# Antibody Fv variants against a SWIM zinc finger family protein

The target is a SWIM zinc finger family protein from Megasphaera: MDLGNWRDFFSSKIYKRGERYYEEGDVSDLKCTEKQITADVYGSDIYEVTIDLDDGQVEGMDCTCPYAEQGEYCKHMVAVLLAAEDEELDEAADAGQKKASWQDILQRLSGKRKINRWI

Starting Fv, with heavy (HC) and light (LC) chains each numbered sequentially: VH: QVQLVQSGAEVKKPGASVKVSCKAFGYTFTEYLIHWVRQAPGQGLEWVGWINPENGNTNYAQKFQGRVTMTRDTSISTAYMELSRLRSDDTAVYYCARSPINVNLLIIWGQGTMVTVSS VL: DIQMTQSPSSVSASVGDRVTIACRASESINSKLNWYQQRPGKAPQLLIYAASKLQSGVPSRFSGSGSGTDFTLTINSLQPEDFATYYCQQGYSEPVTFGGGTKLEIK

Here is the predicted structure of the unmutated complex.
């Protein structure tokens, strides 16, 4: 899994549920570094999501929710990945010069967003 | 837009009852608790209780046991708080607020409903 | 029931100042301490949850610290919109309880 294909690892049902959490503003305390994405998601509890990165590759994803503790990819991971994508896109637009990580994300995502006339 | 919208101000006499409504917008009403918190003029915040909209379960502060009833109508995404046998020290702004089910964290608040109890 | 004690009850400060507000729980609440801001005539708004985590959209000049029984809200470089009343709230047990509030006024 990498930041360009992470959507393929989630069922459409899990993706849709995670998208709802993101759209409802339930992702909080988002922190993005070259090595890690962390955030909280307001569900039935406060769930902590951690996504470990190495050079744009996802080395692991964890969430404190019961579903993820069973080894499954959860809706809260989707919500955090969506929030991180929007943070990286906003930061790149503000900076103008931050090519390596956000250009990889945009290249992997650009077909979907351009088709929806987002740009 | 996630939002809680409450009913308008009420003026009551001692011994009457009041029923305040709280309508939820922009999220799945049954996935979170609704708490009720009141604030007397110039005073701090006082917890009244919560309702779980999915099952109708409630927990009331002991001070309000026997006088407060919390209900909901899931078909219109609305929570209600009814306070009976009103007395002058029940004069307050009554807020509803959304919380995760398993943590007491008041993330989104309604605008408040002023309830005035006077002879 | 867990009693929450805030201090000071009021503080006067100038724009650009650093202000700290203390909150003490009568027994350990681990890190289940939340902070709210209430502007005059408005509902409270969540600032900080779990002692130190910022709610989405809260400016980084707000920070929280502490665990157990002693907690602090810090506001760095006060802005005009920060003059409000601040409440701590424990989320550890029911009944939910709040501190008495700290009114932050312009000097």
């Amino acid at each position: 899994m990498d930041l360009g294909n992470w959507r393929d690892f989630f069922s459409s049902k899990i993706y849709k549920r995670g998208e709802r959490y993101y759209e409802e503003g339930d992702v909080s305390d988002l922190k993005c570094t070259e090595k890690q994405i962390t955030a909280d998601v307001y569900g039935s509890d406060i769930y902590e999501v951690t996504i470990d990165l190495d050079d744009g590759q996802v080395e692991g994803m964890d969430c404190t929710c019961p579903y993820a503790e069973q080894g499954e990819y959860c809706k809260h991971m989707v919500a955090v990945l969506l929030a991180a994508e929007d943070e990286e896109l906003d930061e790149a637009a503000d900076a103008g010069q931050k090519k390596a990580s956000w250009q990889d994300i945009l290249q992997r995502l650009s077909g979907k967003r351009k088709i929806n006339r987002w740009i | 837009q996630v939002q809680l919208v409450q009913s308008g101000a009420e003026v009551k006499k001692p011994g009457a009852s009041v029923k305040v409504s709280c309508k939820a917008f922009g999220y799945t009403f049954t996935e979170y608790l609704i708490h009720w918190v009141r604030q007397a003029p110039g005073q701090g915040l006082e917890w009244v209780g919560w309702i779980n909209p999915e099952n109708g379960n409630t927990n009331y502060a002991q001070k309000f046991q026997g006088r407060v009833t919390m209900t909901r109508d899931t078909s219109i995404s609305t929570a209600y708080m009814e306070l009976s046998r009103l007395r002058s020290d029940d004069t307050a702004v009554y807020y509803c607020a959304r919380s995760p089910i398993n943590v007491n964290l008041l993330i989104i608040w309604g605008q408040g409903t002023m309830v005035t109890v006077s002879s | 029931d867990i009693q929450m004690t805030q201090s000071p009850s009021s503080v006067s400060a100038s724009v650009g100042d650093r202000v700290t507000i203390a909150c003490r729980a009568s027994e350990s609440i681990n890190s289940k301490l939340n902070w709210y801001q209430q502007r005059p005539g408005k509902a409270p708004q969540l600032l900080i949850y779990a002692a130190s985590k910022l709610q989405s959209g809260v400016p980084s000049r707000f920070s929280g610290s502490g665990s157990g029984t002693d907690f602090t809200l810090t506001i760095n470089s006060l802005q005009p919109e920060d003059f409000a009343t601040y409440y701590c709230q424990q989320g550890y047990s029911e009944p939910v309880t709040f501190g008495g509030g700290t009114k932050l006024e312009i000097k």

All structures and outcomes here are computed predictions, not measurements.

## CDR-H3 and CDR-H1

Trial 1 puts aspartate in place of HC Asn102, which touches target Ser44 and Asp45 and hydrogen-bonds to the Ser44 backbone through both its own backbone and its side chain. The variant is inferior to the starting design by the score. The side-chain bond disappears, and the new carboxylate lies near target Asp45, where repulsion is likely.

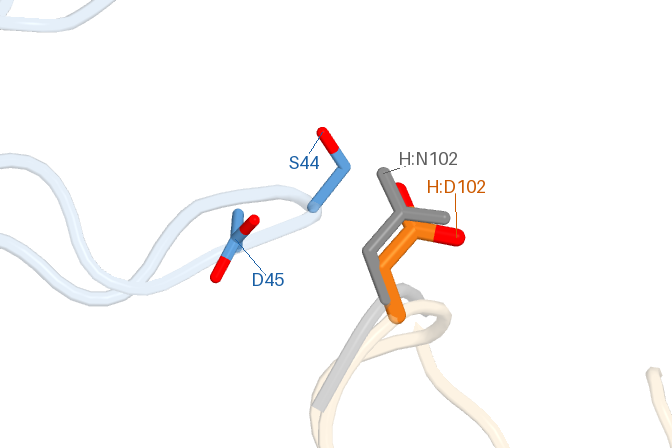
Aspartate in place of HC Asn102, with the old side chain gray, the new one orange, and target Ser44 and Asp45 blue. Dashes in these pictures mark polar contacts in a single prediction; only those that persist from model to model count as bonds in the text.

Trial 2 combines the same aspartate with leucine in place of HC Ile101, whose backbone also pairs with target Ser44. The combination is computed to be strongly unfavorable, and no reliable binding arrangement emerges. Leucine may compound the charge problem by altering the loop's shape.

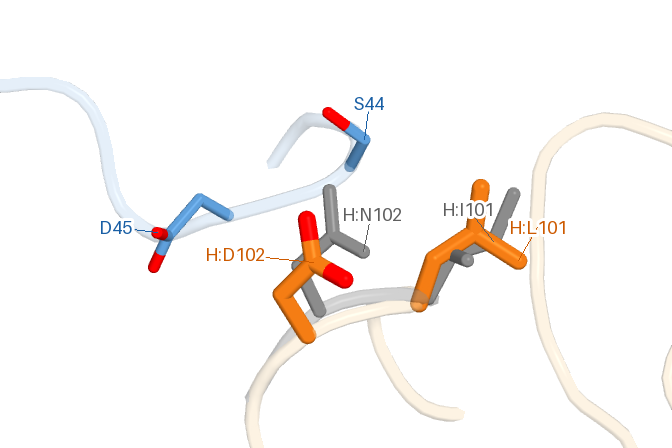
Leucine and aspartate in place of HC Ile101 and Asn102, beside target Ser44 and Asp45.

Trial 3 tests glutamine in place of HC Tyr27, which rests against target Glu24. The score is essentially unchanged, so the starting design stays. A backbone hydrogen bond to Glu24 replaces the packing, apparently an even trade.

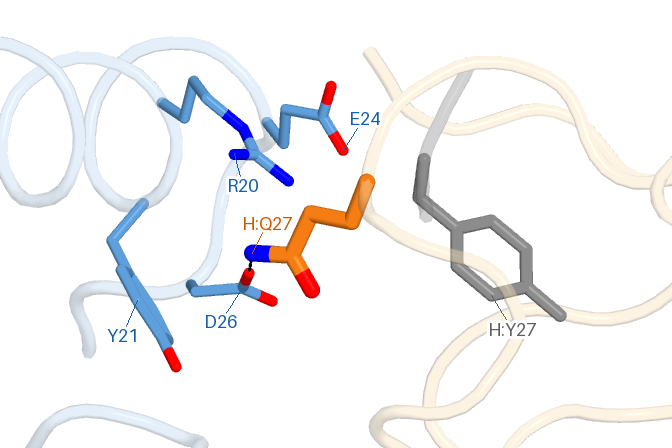
Glutamine in place of HC Tyr27, near target Arg20, Tyr21, Glu24 and Asp26.

## CDR-H3 and the light-chain loops

Trial 4 puts asparagine in place of HC Pro100, arginine in place of both HC Val103 and LC Gln55, and serine in place of LC Asn30. The first three contact target Asp45, Ile46, and Ser28 plus Tyr42, respectively; the last has no steady partner. The result is far inferior by the score and cannot be placed confidently on the target. Bulky arginines or a loosened loop could be responsible, but no swap is isolated.

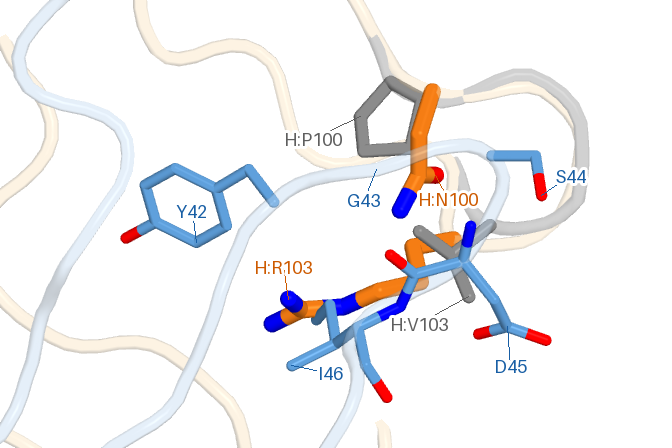
Asparagine and arginine in place of HC Pro100 and Val103, overlaid on the earlier pose beside target Tyr42 through Ile46.

Trial 5 introduces tyrosine in place of LC Leu54, whose backbone hydrogen-bonds to target Ser28. The swap is computed to be strongly favorable and is carried forward. The backbone now bonds to target Asp29, while LC Tyr49 replaces LC Gln55 and Ser56 in bonding to target Ser28. Because position 54 binds through its backbone, the ring probably acts indirectly, by repositioning the loop.

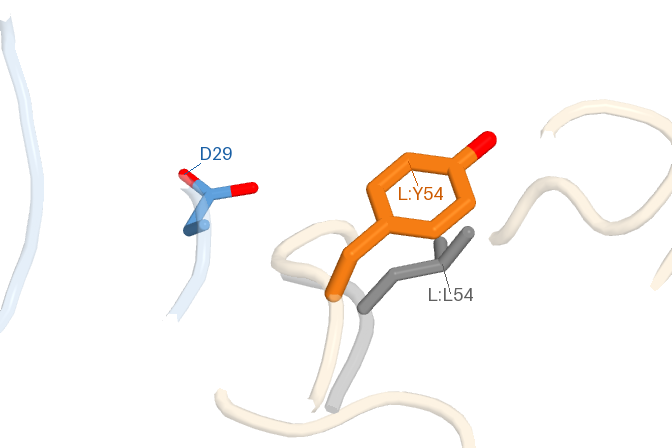
Tyrosine in place of LC Leu54, beside target Asp29.

## CDR-H1 and its neighbors

Trial 6 puts tyrosine in place of HC Gly26, phenylalanine in place of HC Tyr32, glutamine in place of HC Ile101 and lysine in place of HC Asn102. HC Gly26 grazes target Glu24, and HC Tyr32 bonds to the target Tyr42 backbone and touches Gly43. The other two pair with the target Ser44 backbone, with HC Asn102 also touching target Asp45.

The variant is superior by the score and becomes the best design so far. Phenylalanine lies against target Tyr42 and Gly43, glutamine adds packing on Ser44, and HC Glu31 gains a hydrogen bond to target Tyr21. Lysine plausibly suits the acidic target Asp45, although no salt bridge appears and the credit cannot be divided.

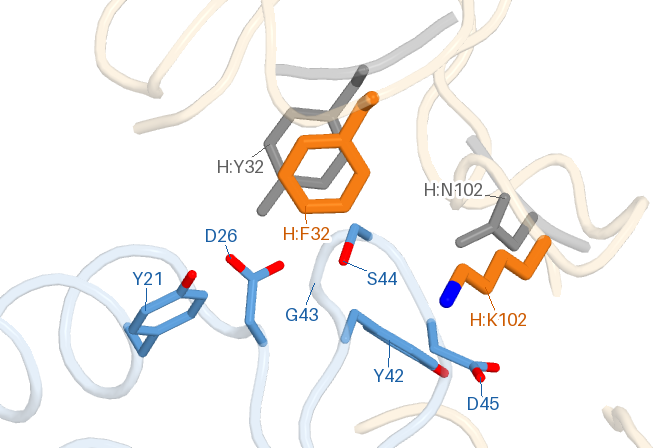
Phenylalanine and lysine in place of HC Tyr32 and Asn102, near target Tyr21, Asp26 and Tyr42 through Asp45.

Trial 7 revisits glutamine in place of HC Tyr27 and adds serine in place of HC Thr28. The tyrosine contacts target Glu24, and the threonine brushes target Arg20. This pair is computed to be favorable, and both swaps are kept. The serine and the glutamine backbone hydrogen-bond to Glu24, while the glutamine also meets Arg20. Since glutamine alone is neutral in trial 3, the gain may depend on serine or on the changed surroundings.

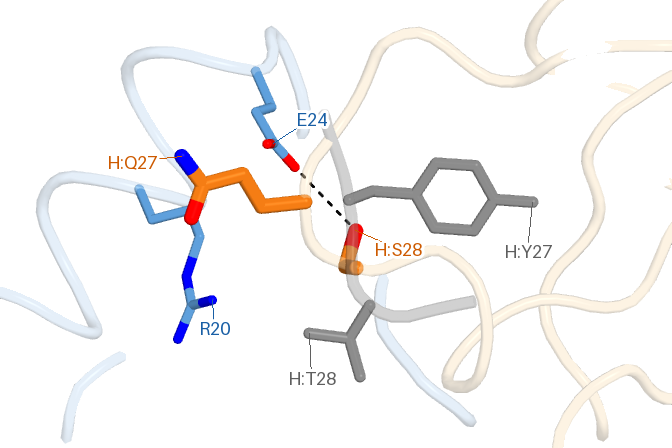
Glutamine and serine in place of HC Tyr27 and Thr28, beside target Arg20 and Glu24.

Trial 8 puts isoleucine in place of HC Glu31, which contacts target Tyr21, Gly43 and Ser44, and lysine in place of HC Gln101, another Ser44 partner. It also restores tyrosine in place of HC Gln27, beside target Arg20 and Glu24, and leucine in place of LC Tyr54, bonded to target Asp29. By the score, it is inferior to the best design so far. Isoleucine keeps only the Gly43 contact, the Asp29 bonds vanish, and HC Ser28 releases target Glu24. Lost hydrogen bonds on both chains probably contribute.

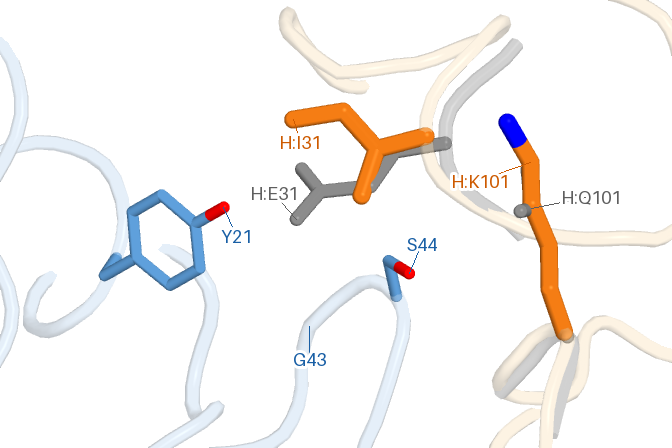
Isoleucine and lysine in place of HC Glu31 and Gln101, near target Tyr21, Gly43 and Ser44.

Trial 9 restores glycine in place of HC Tyr26, tyrosine in place of both HC Gln27 and Phe32, and isoleucine in place of HC Gln101. Together, the outgoing residues contact target Arg20, Glu24 and Tyr42 through Ser44. The reversion is computed to be unfavorable. HC Tyr32 bonds to target Asp26 and the Tyr42 backbone, but HC positions 26 to 28 largely let go of target Glu24, and HC Glu31 loses target Tyr21. These losses seem to outweigh the gains.

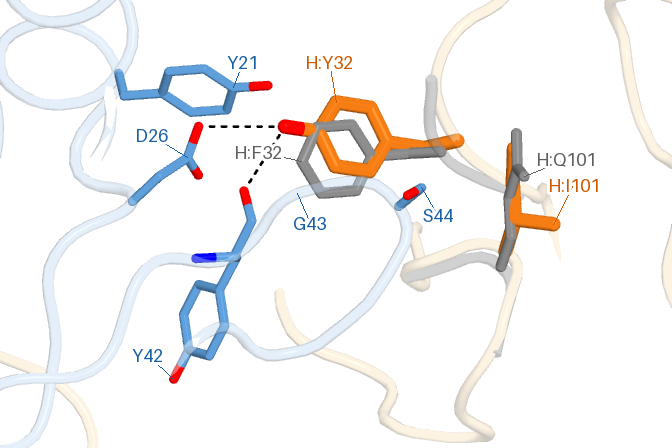
Tyrosine and isoleucine in place of HC Phe32 and Gln101, near target Tyr21, Asp26 and Tyr42 through Ser44.

## CDR-L2 and the adjoining framework

Trial 10 tests tyrosine in place of LC Lys53, which touches target Asp29 and forms salt bridges with Asp40 and Glu48. This single swap is inferior by the score. Tyrosine keeps the Asp29 contact but neither bridge, suggesting that this acidic patch prefers a positive charge. HC Glu31 also loses contacts.

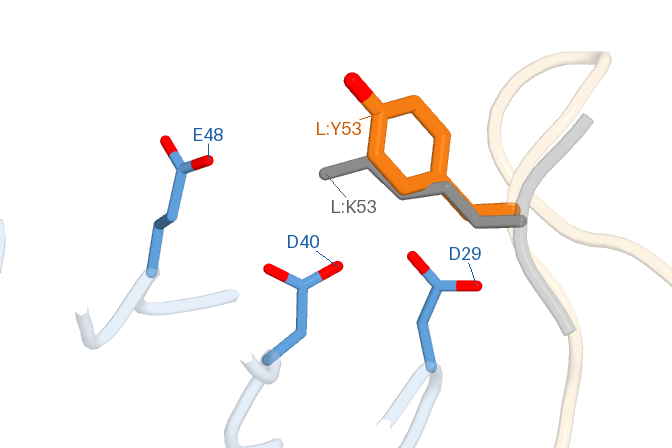
Tyrosine in place of LC Lys53, beside target Asp29, Asp40 and Glu48.

Trial 11 pairs tyrosine in place of HC Phe32, which touches target Tyr42 and Gly43, with lysine in place of LC Tyr49, which spans target Ser28, Asp40, Tyr42 and Ile46. The pair is computed to be strongly unfavorable. Lysine forms a salt bridge with Asp40 but covers less surface, and LC Tyr54 loses its bonds to target Asp29. HC Tyr32 bonds to target Asp26, while HC Ser28 loses target Glu24. The LC Tyr49 ring may brace the neighboring loop, though either swap could contribute.

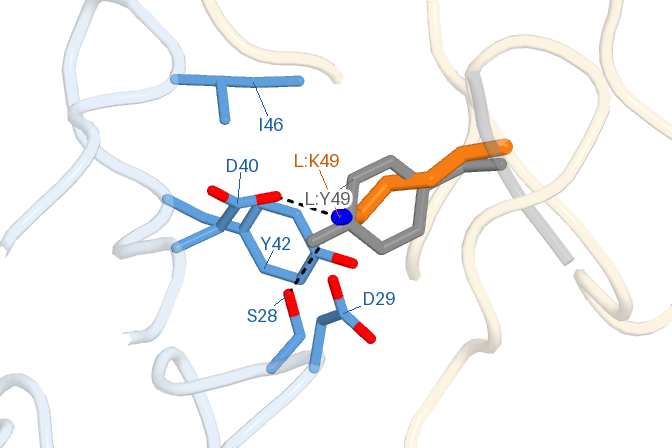
Lysine in place of LC Tyr49, among target Ser28, Asp29, Asp40, Tyr42 and Ile46.

Trial 12 puts leucine in place of HC Phe32, the partner of target Tyr42 and Gly43, and aspartate in place of LC Tyr54, bonded to target Asp29. The variant is inferior by the score. Leucine only skims Gly43, and aspartate keeps the backbone bonds but brings a negative charge close to Asp29. Poorer packing and repulsion are both plausible causes.

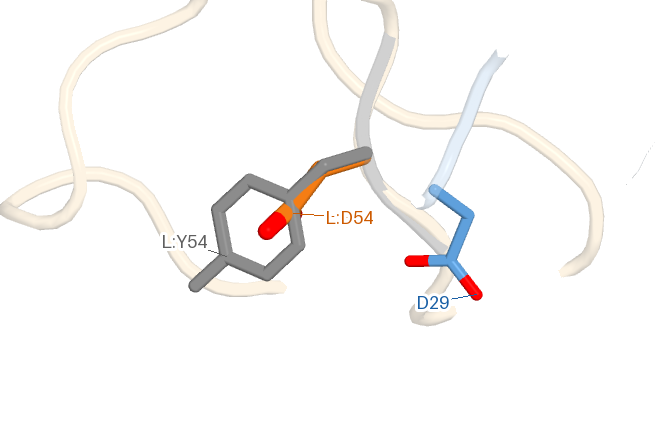
Aspartate in place of LC Tyr54, beside target Asp29.

Trial 13 introduces isoleucine in place of HC Leu105 and lysine in place of LC Tyr49, both neighbors of target Tyr42. It adds phenylalanine in place of LC Tyr54, bonded to target Asp29, and threonine in place of LC Ser56, which grazes target Val27 and Ser28. The set is computed to be unfavorable. The Tyr42 and Asp29 contacts persist, lysine bridges to target Asp40, and threonine bonds to the Val27 backbone. These local contacts do not explain the decline, although HC Glu31 loses some of its own.

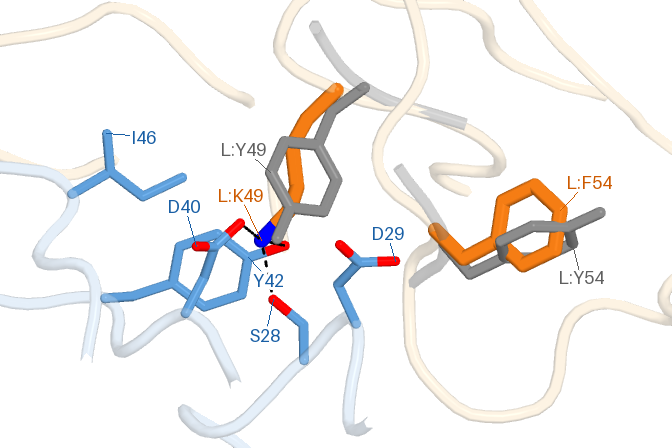
Lysine and phenylalanine in place of LC Tyr49 and Tyr54, near target Ser28, Asp29, Asp40, Tyr42 and Ile46.

## The loops around target Tyr42

Trial 14 puts asparagine in place of HC Ser28, isoleucine in place of HC Arg98, phenylalanine in place of HC Pro100 and threonine in place of HC Val103. The serine bonds to target Glu24, the arginine forms salt bridges with Glu24 and Asp26, and the proline and valine touch target Asp45 and Ile46. By the score the variant is far inferior, and its placement is uncertain. Lost charge pairing or a distorted CDR-H3 could explain this, but the swaps cannot be separated.

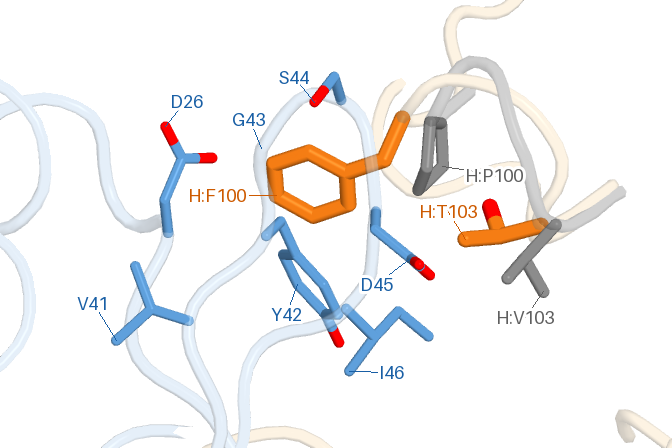
Phenylalanine and threonine in place of HC Pro100 and Val103, overlaid on the earlier pose near target Asp26 and Val41 through Ile46.

Trial 15 tests tyrosine in place of LC Gln55, which rests against target Tyr42 and hydrogen-bonds to it. The swap is computed to be unfavorable. Packing survives, but the bond is lost, as are some HC Glu31 contacts. Glutamine's flexible amide probably fits this polar contact better than a ring does.

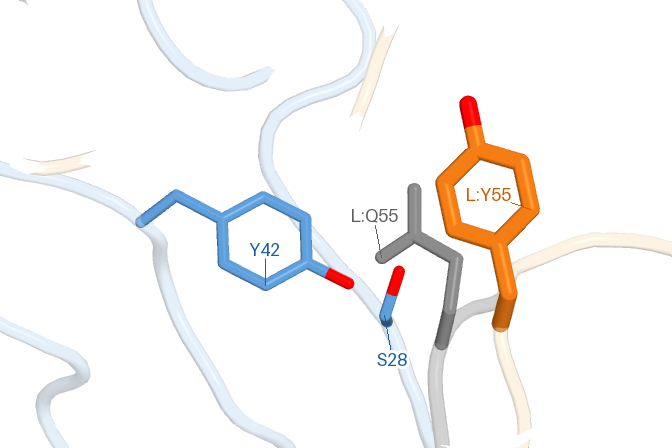
Tyrosine in place of LC Gln55, beside target Ser28 and Tyr42.

## The whole interface

The overall best design comes from trial 7 and is far superior to the start by the score, with a confidently predicted interface. It carries HC Tyr26, Gln27, Ser28, Phe32, Gln101 and Lys102, together with LC Tyr54.

Its sequence is: VH: QVQLVQSGAEVKKPGASVKVSCKAFYQSFTEFLIHWVRQAPGQGLEWVGWINPENGNTNYAQKFQGRVTMTRDTSISTAYMELSRLRSDDTAVYYCARSPQKVNLLIIWGQGTMVTVSS VL: DIQMTQSPSSVSASVGDRVTIACRASESINSKLNWYQQRPGKAPQLLIYAASKYQSGVPSRFSGSGSGTDFTLTINSLQPEDFATYYCQQGYSEPVTFGGGTKLEIK

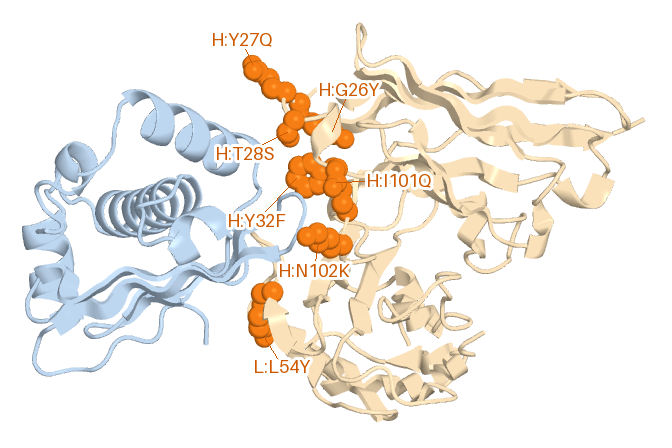
The final complex, with the target pale blue, the binder pale orange and the side chains that differ from the start as orange spheres.

The predictions favor positive side chains facing the target's acids: LC Lys53 at target Asp40 and Glu48 and, on less direct evidence, HC Arg98 at target Glu24 and Asp26 and HC Lys102 near target Asp45. Around target Tyr42 and Ile46, they favor the amide of LC Gln55 within a setting of aromatic LC Tyr49 and HC Phe32 and aliphatic HC Val103, Leu105 and Ile107.

Tyrosine at LC position 54, with its backbone bonded to target Asp29, gives the clearest predicted gain from one swap. Grouped swaps also favor polar residues at HC positions 27, 28 and 31, which reach target Arg20, Tyr21 and Glu24, while the backbone of HC positions 101 and 102 holds target Ser44.

The predictions disfavor aspartate beside target Asp45, and probably beside Asp29, as well as tyrosine at LC position 53 or 55. They also argue for caution in replacing LC Tyr49 with lysine or changing HC Pro100 and Val103 together, although those swaps appear only alongside others.